Q: The target is an HTH hxlR-type domain-containing protein from Pseudomonadota: MDVPASNRLADRMQRGDVFAPRCPSREVLKHVTSTWGVLILIGLRGGTLRFSELRRKVAGVSERMLAQTLQQLEGDGLLVRRSYPVVPPHVEYSLTPLGEEAAVRVEALTDWIEDRLPSLVKT

The starting design is a 64-residue minibinder: SKLMTDEDVEKVINAAFADLKKAFVREGKKKGKSKEEIQDGLDDLEEIKQGLIRAMKIIVRQQQ

The two are predicted to dock like this:
Amino acid sequence: MDVPASNRLADRMQRGDVFAPRCPSREVLKHVTSTWGVLILIGLRGGTLRFSELRRKVAGVSERMLAQTLQQLEGDGLLVRRSYPVVPPHVEYSLTPLGEEAAVRVEALTDWIEDRLPSLVKT
Amino acid sequence: SKLMTDEDVEKVINAAFADLKKAFVREGKKKGKSKEEIQDGLDDLEEIKQGLIRAMKIIVRQQQ
């Protein structure tokens, strides 16, 4: 057993830490489970994408919401933004190693939900 | 039964979060947290729930 096990969400709930305003764990969780956060993380698992490629891949996202979510995920350390000083200029996004770990887990969650839907909605 | 609807996604995720919210309220009261502190957390859980619902609807629609 080690110190990371004592910082699990369940342990923090036992200590009451998750009730603090703007708890960092809750904030990051909101970002990675947001509508666009989920889709961006999964979408970038295939490799580096330009802003326009991400916008097309993440169906229904507005330019504003995509930019905002990318900024949030970048601030969380889950992806990096690379700007190329060319004409016309373009921007690329790719997952950091931590972002890949998060994306794997987010995709596993959505896969699990999808796999359970038939058995969970049977009525 | 073979086609998943938006309503099916909502039903599954709402049910899971209903239990989570109850546990969150119970633990907050046990720890003596204020009504505002508990409500702040419930608001976050609702936001998380709605995000997952919307993302799953997109995923499910793409498979139909």

How does it sit?

A: Its second helix makes most of the contacts. Binder Asp44 and Glu47 form salt bridges with target Lys30, while binder Ile48, Met56, Ile58 and Ile59 cover a surface including target Leu29, Trp36, Leu39 and Ile113. The first helix reaches target Phe19 and Leu117. All structures and outcomes here are predicted by computation, not measured.

Q: The first trial is K11L. What does that lysine touch?

A: Binder Lys11, in the first helix, grazes target Val121 and Thr123. Predicted affinity is essentially unchanged, so the starting design remains the baseline. Leucine finds no steady partner, and binder Lys31 loses a hydrogen bond to the backbone of target Gln14, apparently at little cost.

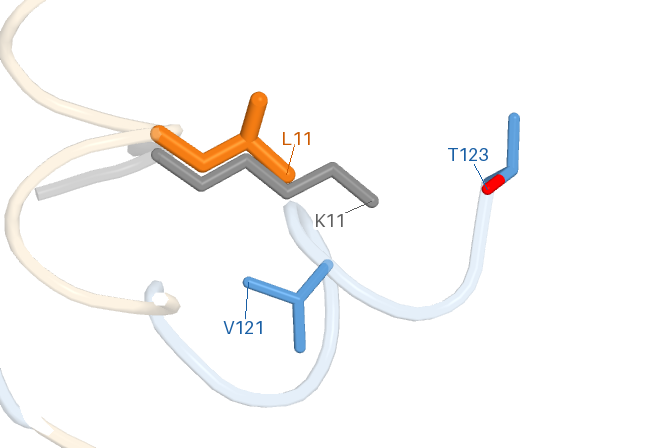
K11L beside target Val121 and Thr123, with the old side chain gray, the new one orange and target residues blue. Throughout, dashed lines are the polar contacts of just the one model drawn; the text goes by what most predictions agree on, which may be fewer bonds.

Q: What about E27Y, D44K and R54L together?

A: Binder Glu27 brushes target Met13 and Phe19, Asp44 pairs with target Arg26 and Lys30, and Arg54 hydrogen-bonds to target Thr35. Predicted binding is weaker, and no reliable pose emerges. Lysine facing two positive residues is a plausible cause, though the substitutions are not separated.

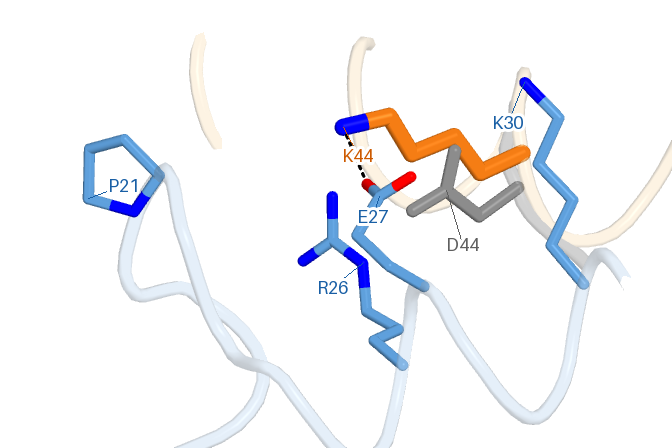
D44K with target Arg26, Glu27 and Lys30.

Q: And F24W?

A: Binder Phe24, in the first helix, rests against target Phe19. Predicted affinity rises, and F24W enters the baseline. Tryptophan reaches target Val18 and Arg26 as well, so its larger ring probably fills this site better. Binder Val9 also gains contact with target Leu117, and binder Asp40 a backbone hydrogen bond with target Arg26.

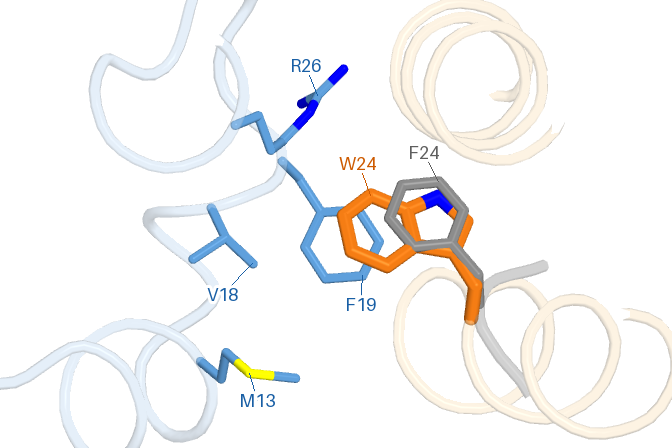
F24W with target Val18, Phe19 and Arg26.

Q: What does M56R do?

A: Binder Met56 lies against target Thr110, Ile113 and Glu114. The variant is expected to be a much weaker binder and cannot be placed with confidence. A charged group probably replaces methionine's nonpolar packing poorly, even with a glutamate nearby.

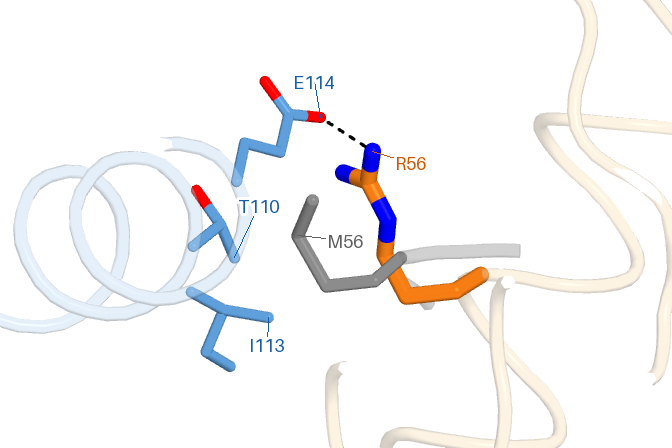
M56R with target Thr110, Ile113 and Glu114.

Q: How does W24K fare?

A: Binder Trp24 spans target Val18, Phe19 and Arg26. Predicted affinity falls sharply, with no dependable pose. Lysine likely gives up the ring's broad packing while bringing positive charge near the target arginine.

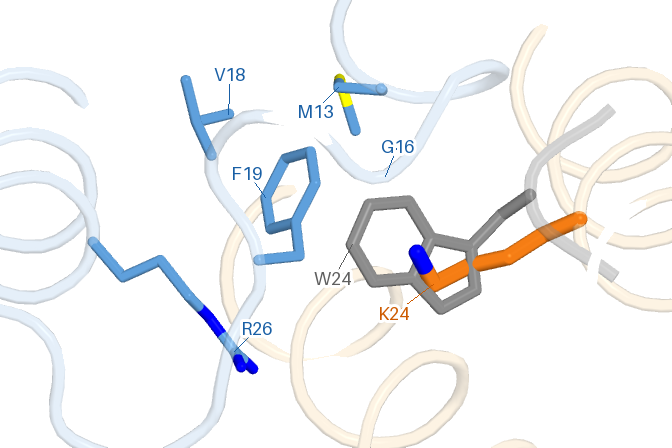
W24K with target Val18, Phe19 and Arg26.

Q: What happens with K31D?

A: Binder Lys31, late in the first helix, touches target Gln14 and Gly16. The substitution is predicted to impair binding. Aspartate only skims target Phe19, and binder Val9 loses target Leu117. The short side chain may be unable to reach lysine's partners.

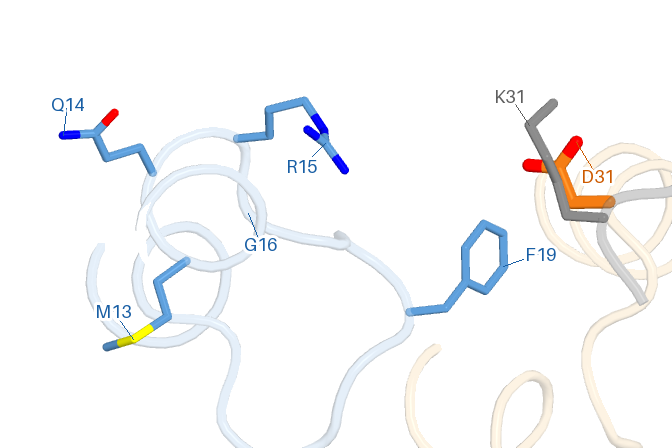
K31D with target Gln14, Gly16 and Phe19.

Q: And G41R, I48W and I59Q, all in the second helix?

A: Binder Gly41 grazes target Arg26, Ile48 sits against target Leu29, Lys30 and Thr33, and Ile59 meets target Leu39 and Thr110. Predicted affinity is lower. The binder adopts a different pose, with Arg41 on target Pro88, Trp48 among target residues including Ser83 and His90, and Gln59 without a steady partner. Added bulk and polarity may spoil the isoleucines' original fit.

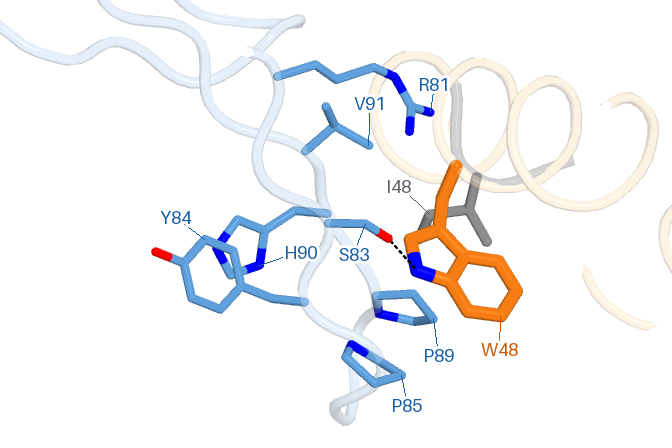
I48W with target Ser83, Pro85 and His90, the old binder laid onto the variant's pose.

Q: What comes of G51L?

A: Binder Gly51, midway along the second helix, lightly touches target Thr33, Ser34 and Thr35. Predicted binding is far weaker, and the pose becomes uncertain. The helix probably passes too close to the target here to accommodate leucine.

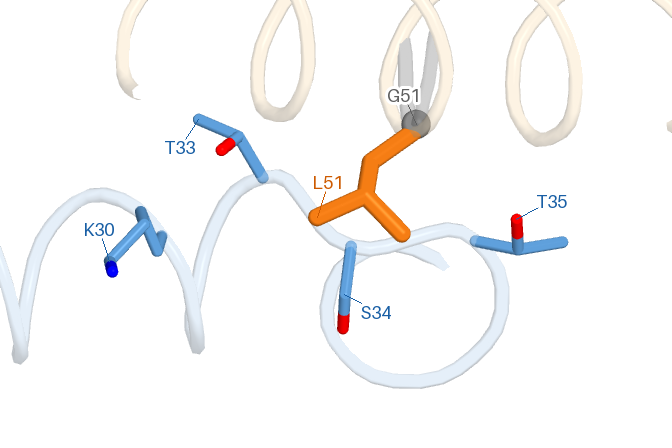
G51L laid onto the earlier design's pose, with target Thr33, Ser34 and Thr35.

Q: How about the charge reversal E27R?

A: Binder Glu27 makes only glancing contact with target Phe19. Predicted affinity stays about level, and the baseline keeps glutamate. Arginine does settle against that ring, so an added contact need not bring a gain.

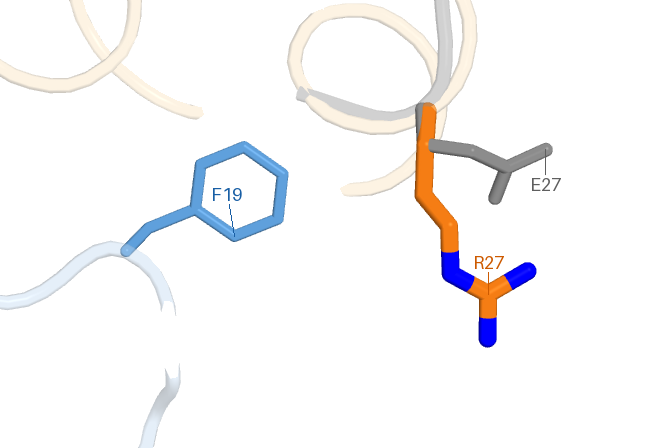
E27R beside target Phe19.

Q: What of A15I, M56L and Q62M?

A: Binder Ala15 has no steady partner, Met56 touches target Thr110, Ile113 and Glu114, and Gln62 brushes target Lys57 and Ala59. This variant is expected to be a weaker binder. Its Leu56 misses target Glu114, and neither Ile15 nor Met62 engages. Binder Val12 gains target Val121, while Val9 loses target Leu117. Leucine's shorter reach may contribute.

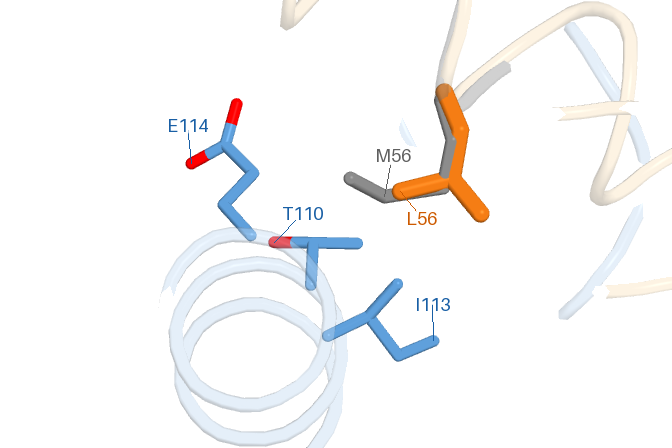
M56L with target Thr110, Ile113 and Glu114.

Q: And A15I with R54G and R61K?

A: Of these binder residues, only Arg54 has a steady contact, with target Thr35. Predicted affinity is higher, and all three substitutions join the baseline. Binder Gly54 hardly touches that threonine, but Gly51 gains a backbone hydrogen bond to it, and Gln63 rests against target Glu114. Binder Ile15 and Lys61 make no steady contact. Removing arginine's bulk may let the helix settle closer, though no substitution can be credited alone.

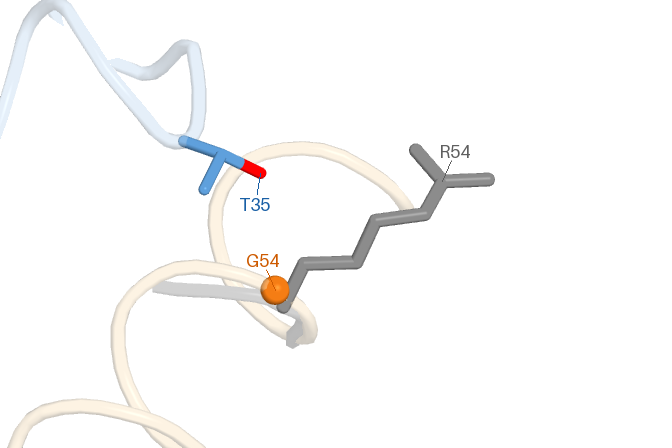
R54G beside target Thr35.

Q: What follows from K11R, W24Y and K33A?

A: Binder Lys11 grazes target Val121, and Trp24 covers target Val18, Phe19 and Arg26. In the binder's loop, Lys33 pairs with target Asp17 and touches target Phe19. Predicted affinity falls. Binder Tyr24 hydrogen-bonds to target Arg26 and, like Ala33, keeps target Phe19, but misses target Val18; binder Arg11 stays peripheral. The loop's salt bridge disappears, as does one from binder Asp40 to target Arg26. Both the smaller ring and the lost charge pairs could matter.

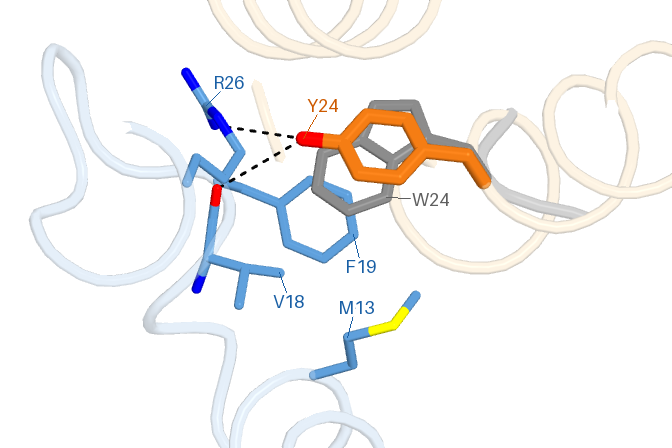
W24Y with target Val18, Phe19 and Arg26.

Q: How do I48L, M56F and Q63N fare?

A: Binder Ile48 contacts target Leu29, Lys30 and Thr33, Met56 occupies its site by target Ile113, and Gln63 meets target Glu114. The combination is predicted to impair binding severely, and yields no trustworthy pose. Two substitutions remain hydrophobic, so shape may matter as well as greasiness, but the shortened amide could also contribute.

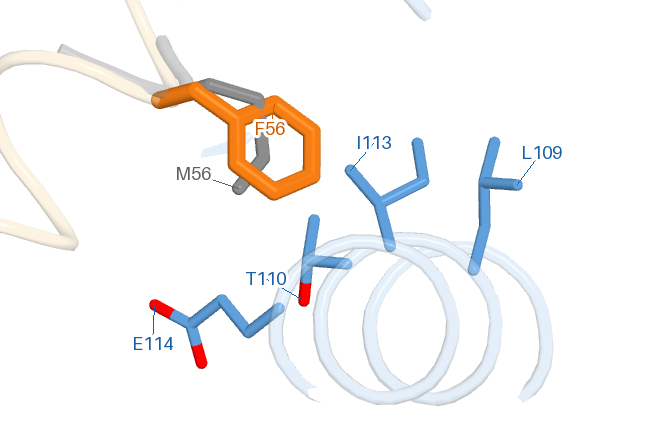
M56F with target Leu109, Thr110, Ile113 and Glu114.

Q: What about I15F, E37S and E47K?

A: Binder Ile15 lacks a steady target contact, Glu37 skims target Phe19, and Glu47 forms a salt bridge with target Lys30. Predicted affinity is much lower. Contacts at the first two positions hardly change, but binder Lys47 now faces the target lysine. Repulsion is a likely contributor, although phenylalanine might also disturb the binder's own packing.

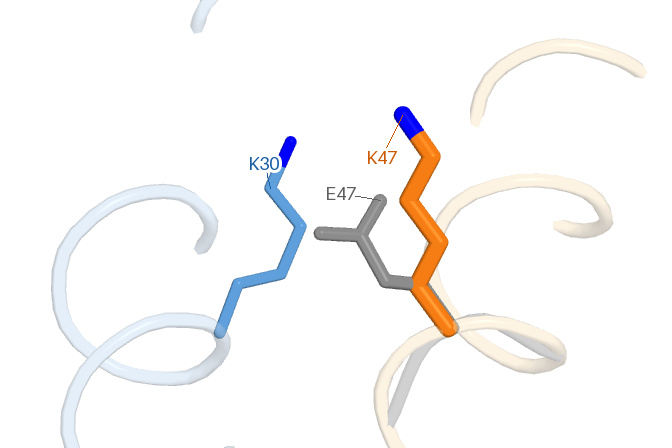
E47K beside target Lys30.

Q: And D40S, G51N and Q63K?

A: Binder Asp40 pairs with target Arg26, Gly51 has its backbone hydrogen bond to target Thr35, and Gln63 touches target Glu114. Predicted binding is far weaker. With no reliable placement, contacts cannot explain it, but a lost charge pair and crowding at the glycine position, as suspected for G51L, are plausible.

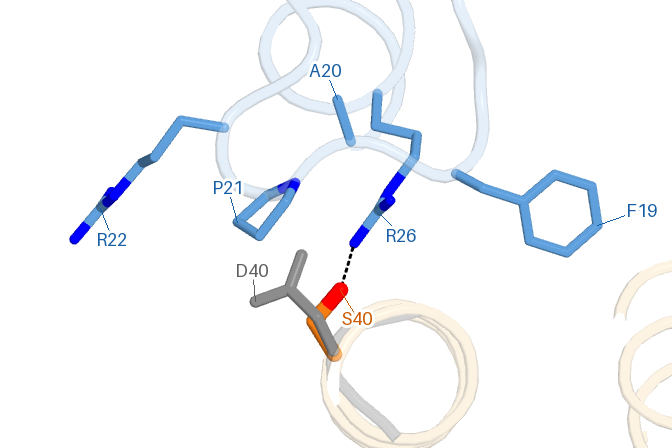
D40S with target Phe19, Arg22 and Arg26.

Q: What do E27Q, G54H and M56H do?

A: Binder Glu27 now leans on target Phe19, Gly54 brushes target Thr35, and Met56 meets target Thr110, Ile113 and Glu114. Predicted affinity falls steeply, leaving the pose unresolved. Polar, rigid histidine may be a poor stand-in for methionine, though the other substitutions could share responsibility.

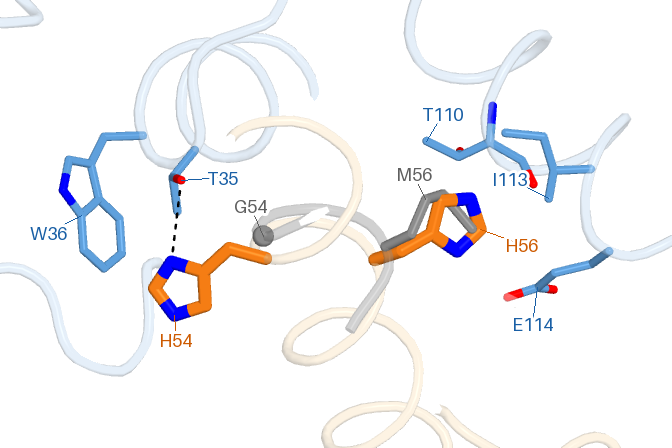
M56H and G54H with target Thr35, Trp36, Thr110, Ile113 and Glu114.

Q: What if M56R comes with K31M and E37V?

A: Binder Lys31 and Glu37 both graze target Phe19, and Met56 has the same partners as before. Predicted binding is weaker. This time there is a pose: binder Arg56 forms a salt bridge with target Glu114, Val37 rests on target Phe19, Met31 skims the stretch around target Gln14, and Gln62 hydrogen-bonds to the backbone of target Lys57. These gains apparently cannot repay the loss of methionine's packing, binder Glu47's salt bridge and binder Gln63's contact.

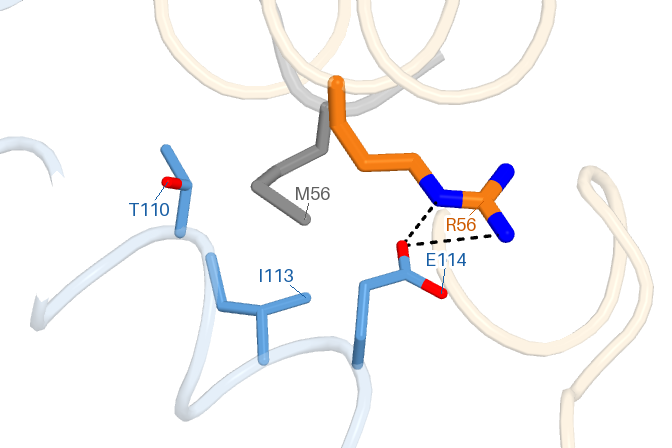
M56R with target Thr110, Ile113 and Glu114.

Q: And V12A, I13L and A16L, in the first helix?

A: Binder Val12 touches target Leu117, Leu120 and Val121, while Ile13 and Ala16 have no steady partners. The set is predicted to improve binding and becomes the baseline. Binder Ala12 keeps only target Leu117, Leu13 reaches target Ile113, and Leu16 remains unengaged. Binder Lys33 gains target Gly16, but its salt bridge and Glu47's are lost, along with Gln63's packing. The helix may seat better, though the contacts do not settle why.

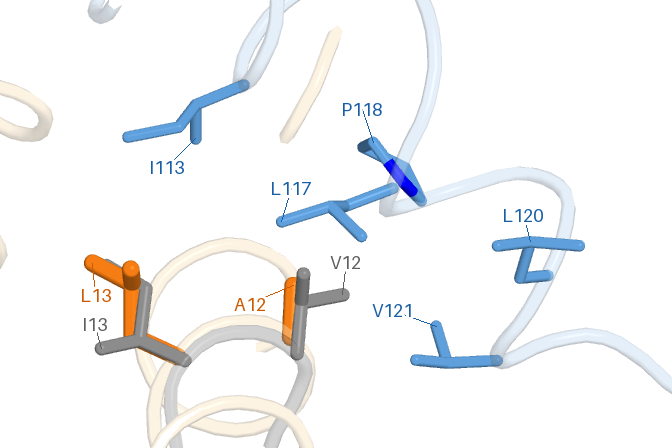
V12A and I13L with target Ile113, Leu117, Leu120 and Val121.

Q: Which design comes out best overall?

A: The one carrying V12A, I13L, A15I, A16L, F24W, R54G and R61K: SKLMTDEDVEKALNILFADLKKAWVREGKKKGKSKEEIQDGLDDLEEIKQGLIGAMKIIVKQQQ

Its predicted affinity is far higher than the starting design's, and its interface is modelled with confidence.

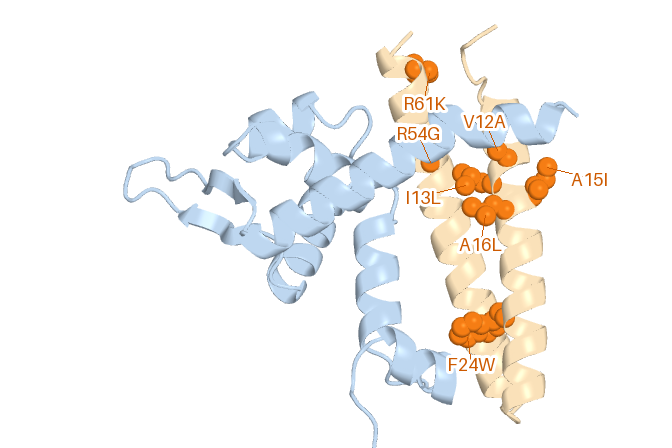
The final complex, target pale blue and binder pale orange, with side chains that differ from the start as orange spheres.

Q: What does this target want from a binder?

A: The predictions favor a large aromatic ring at binder position 24, with tryptophan covering target Val18, Phe19 and Arg26, and a flexible nonpolar methionine at 56 against target Thr110, Ile113 and Glu114. Binder Ile48, Ile58 and Ile59 extend that hydrophobic face, while Gly51 appears to need its small size beside target Thr35.

They also favor acidic residues at binder positions 40, 44 and 47, facing target Arg26 and Lys30, along with binder Ala12, Leu13 and Gly54, although that evidence comes from combined substitutions. They argue against positive charge opposite the target's basic patch, bulk at binder position 51, and trading nonpolar packing at 24 or 56 for a charge, even one that can form a salt bridge.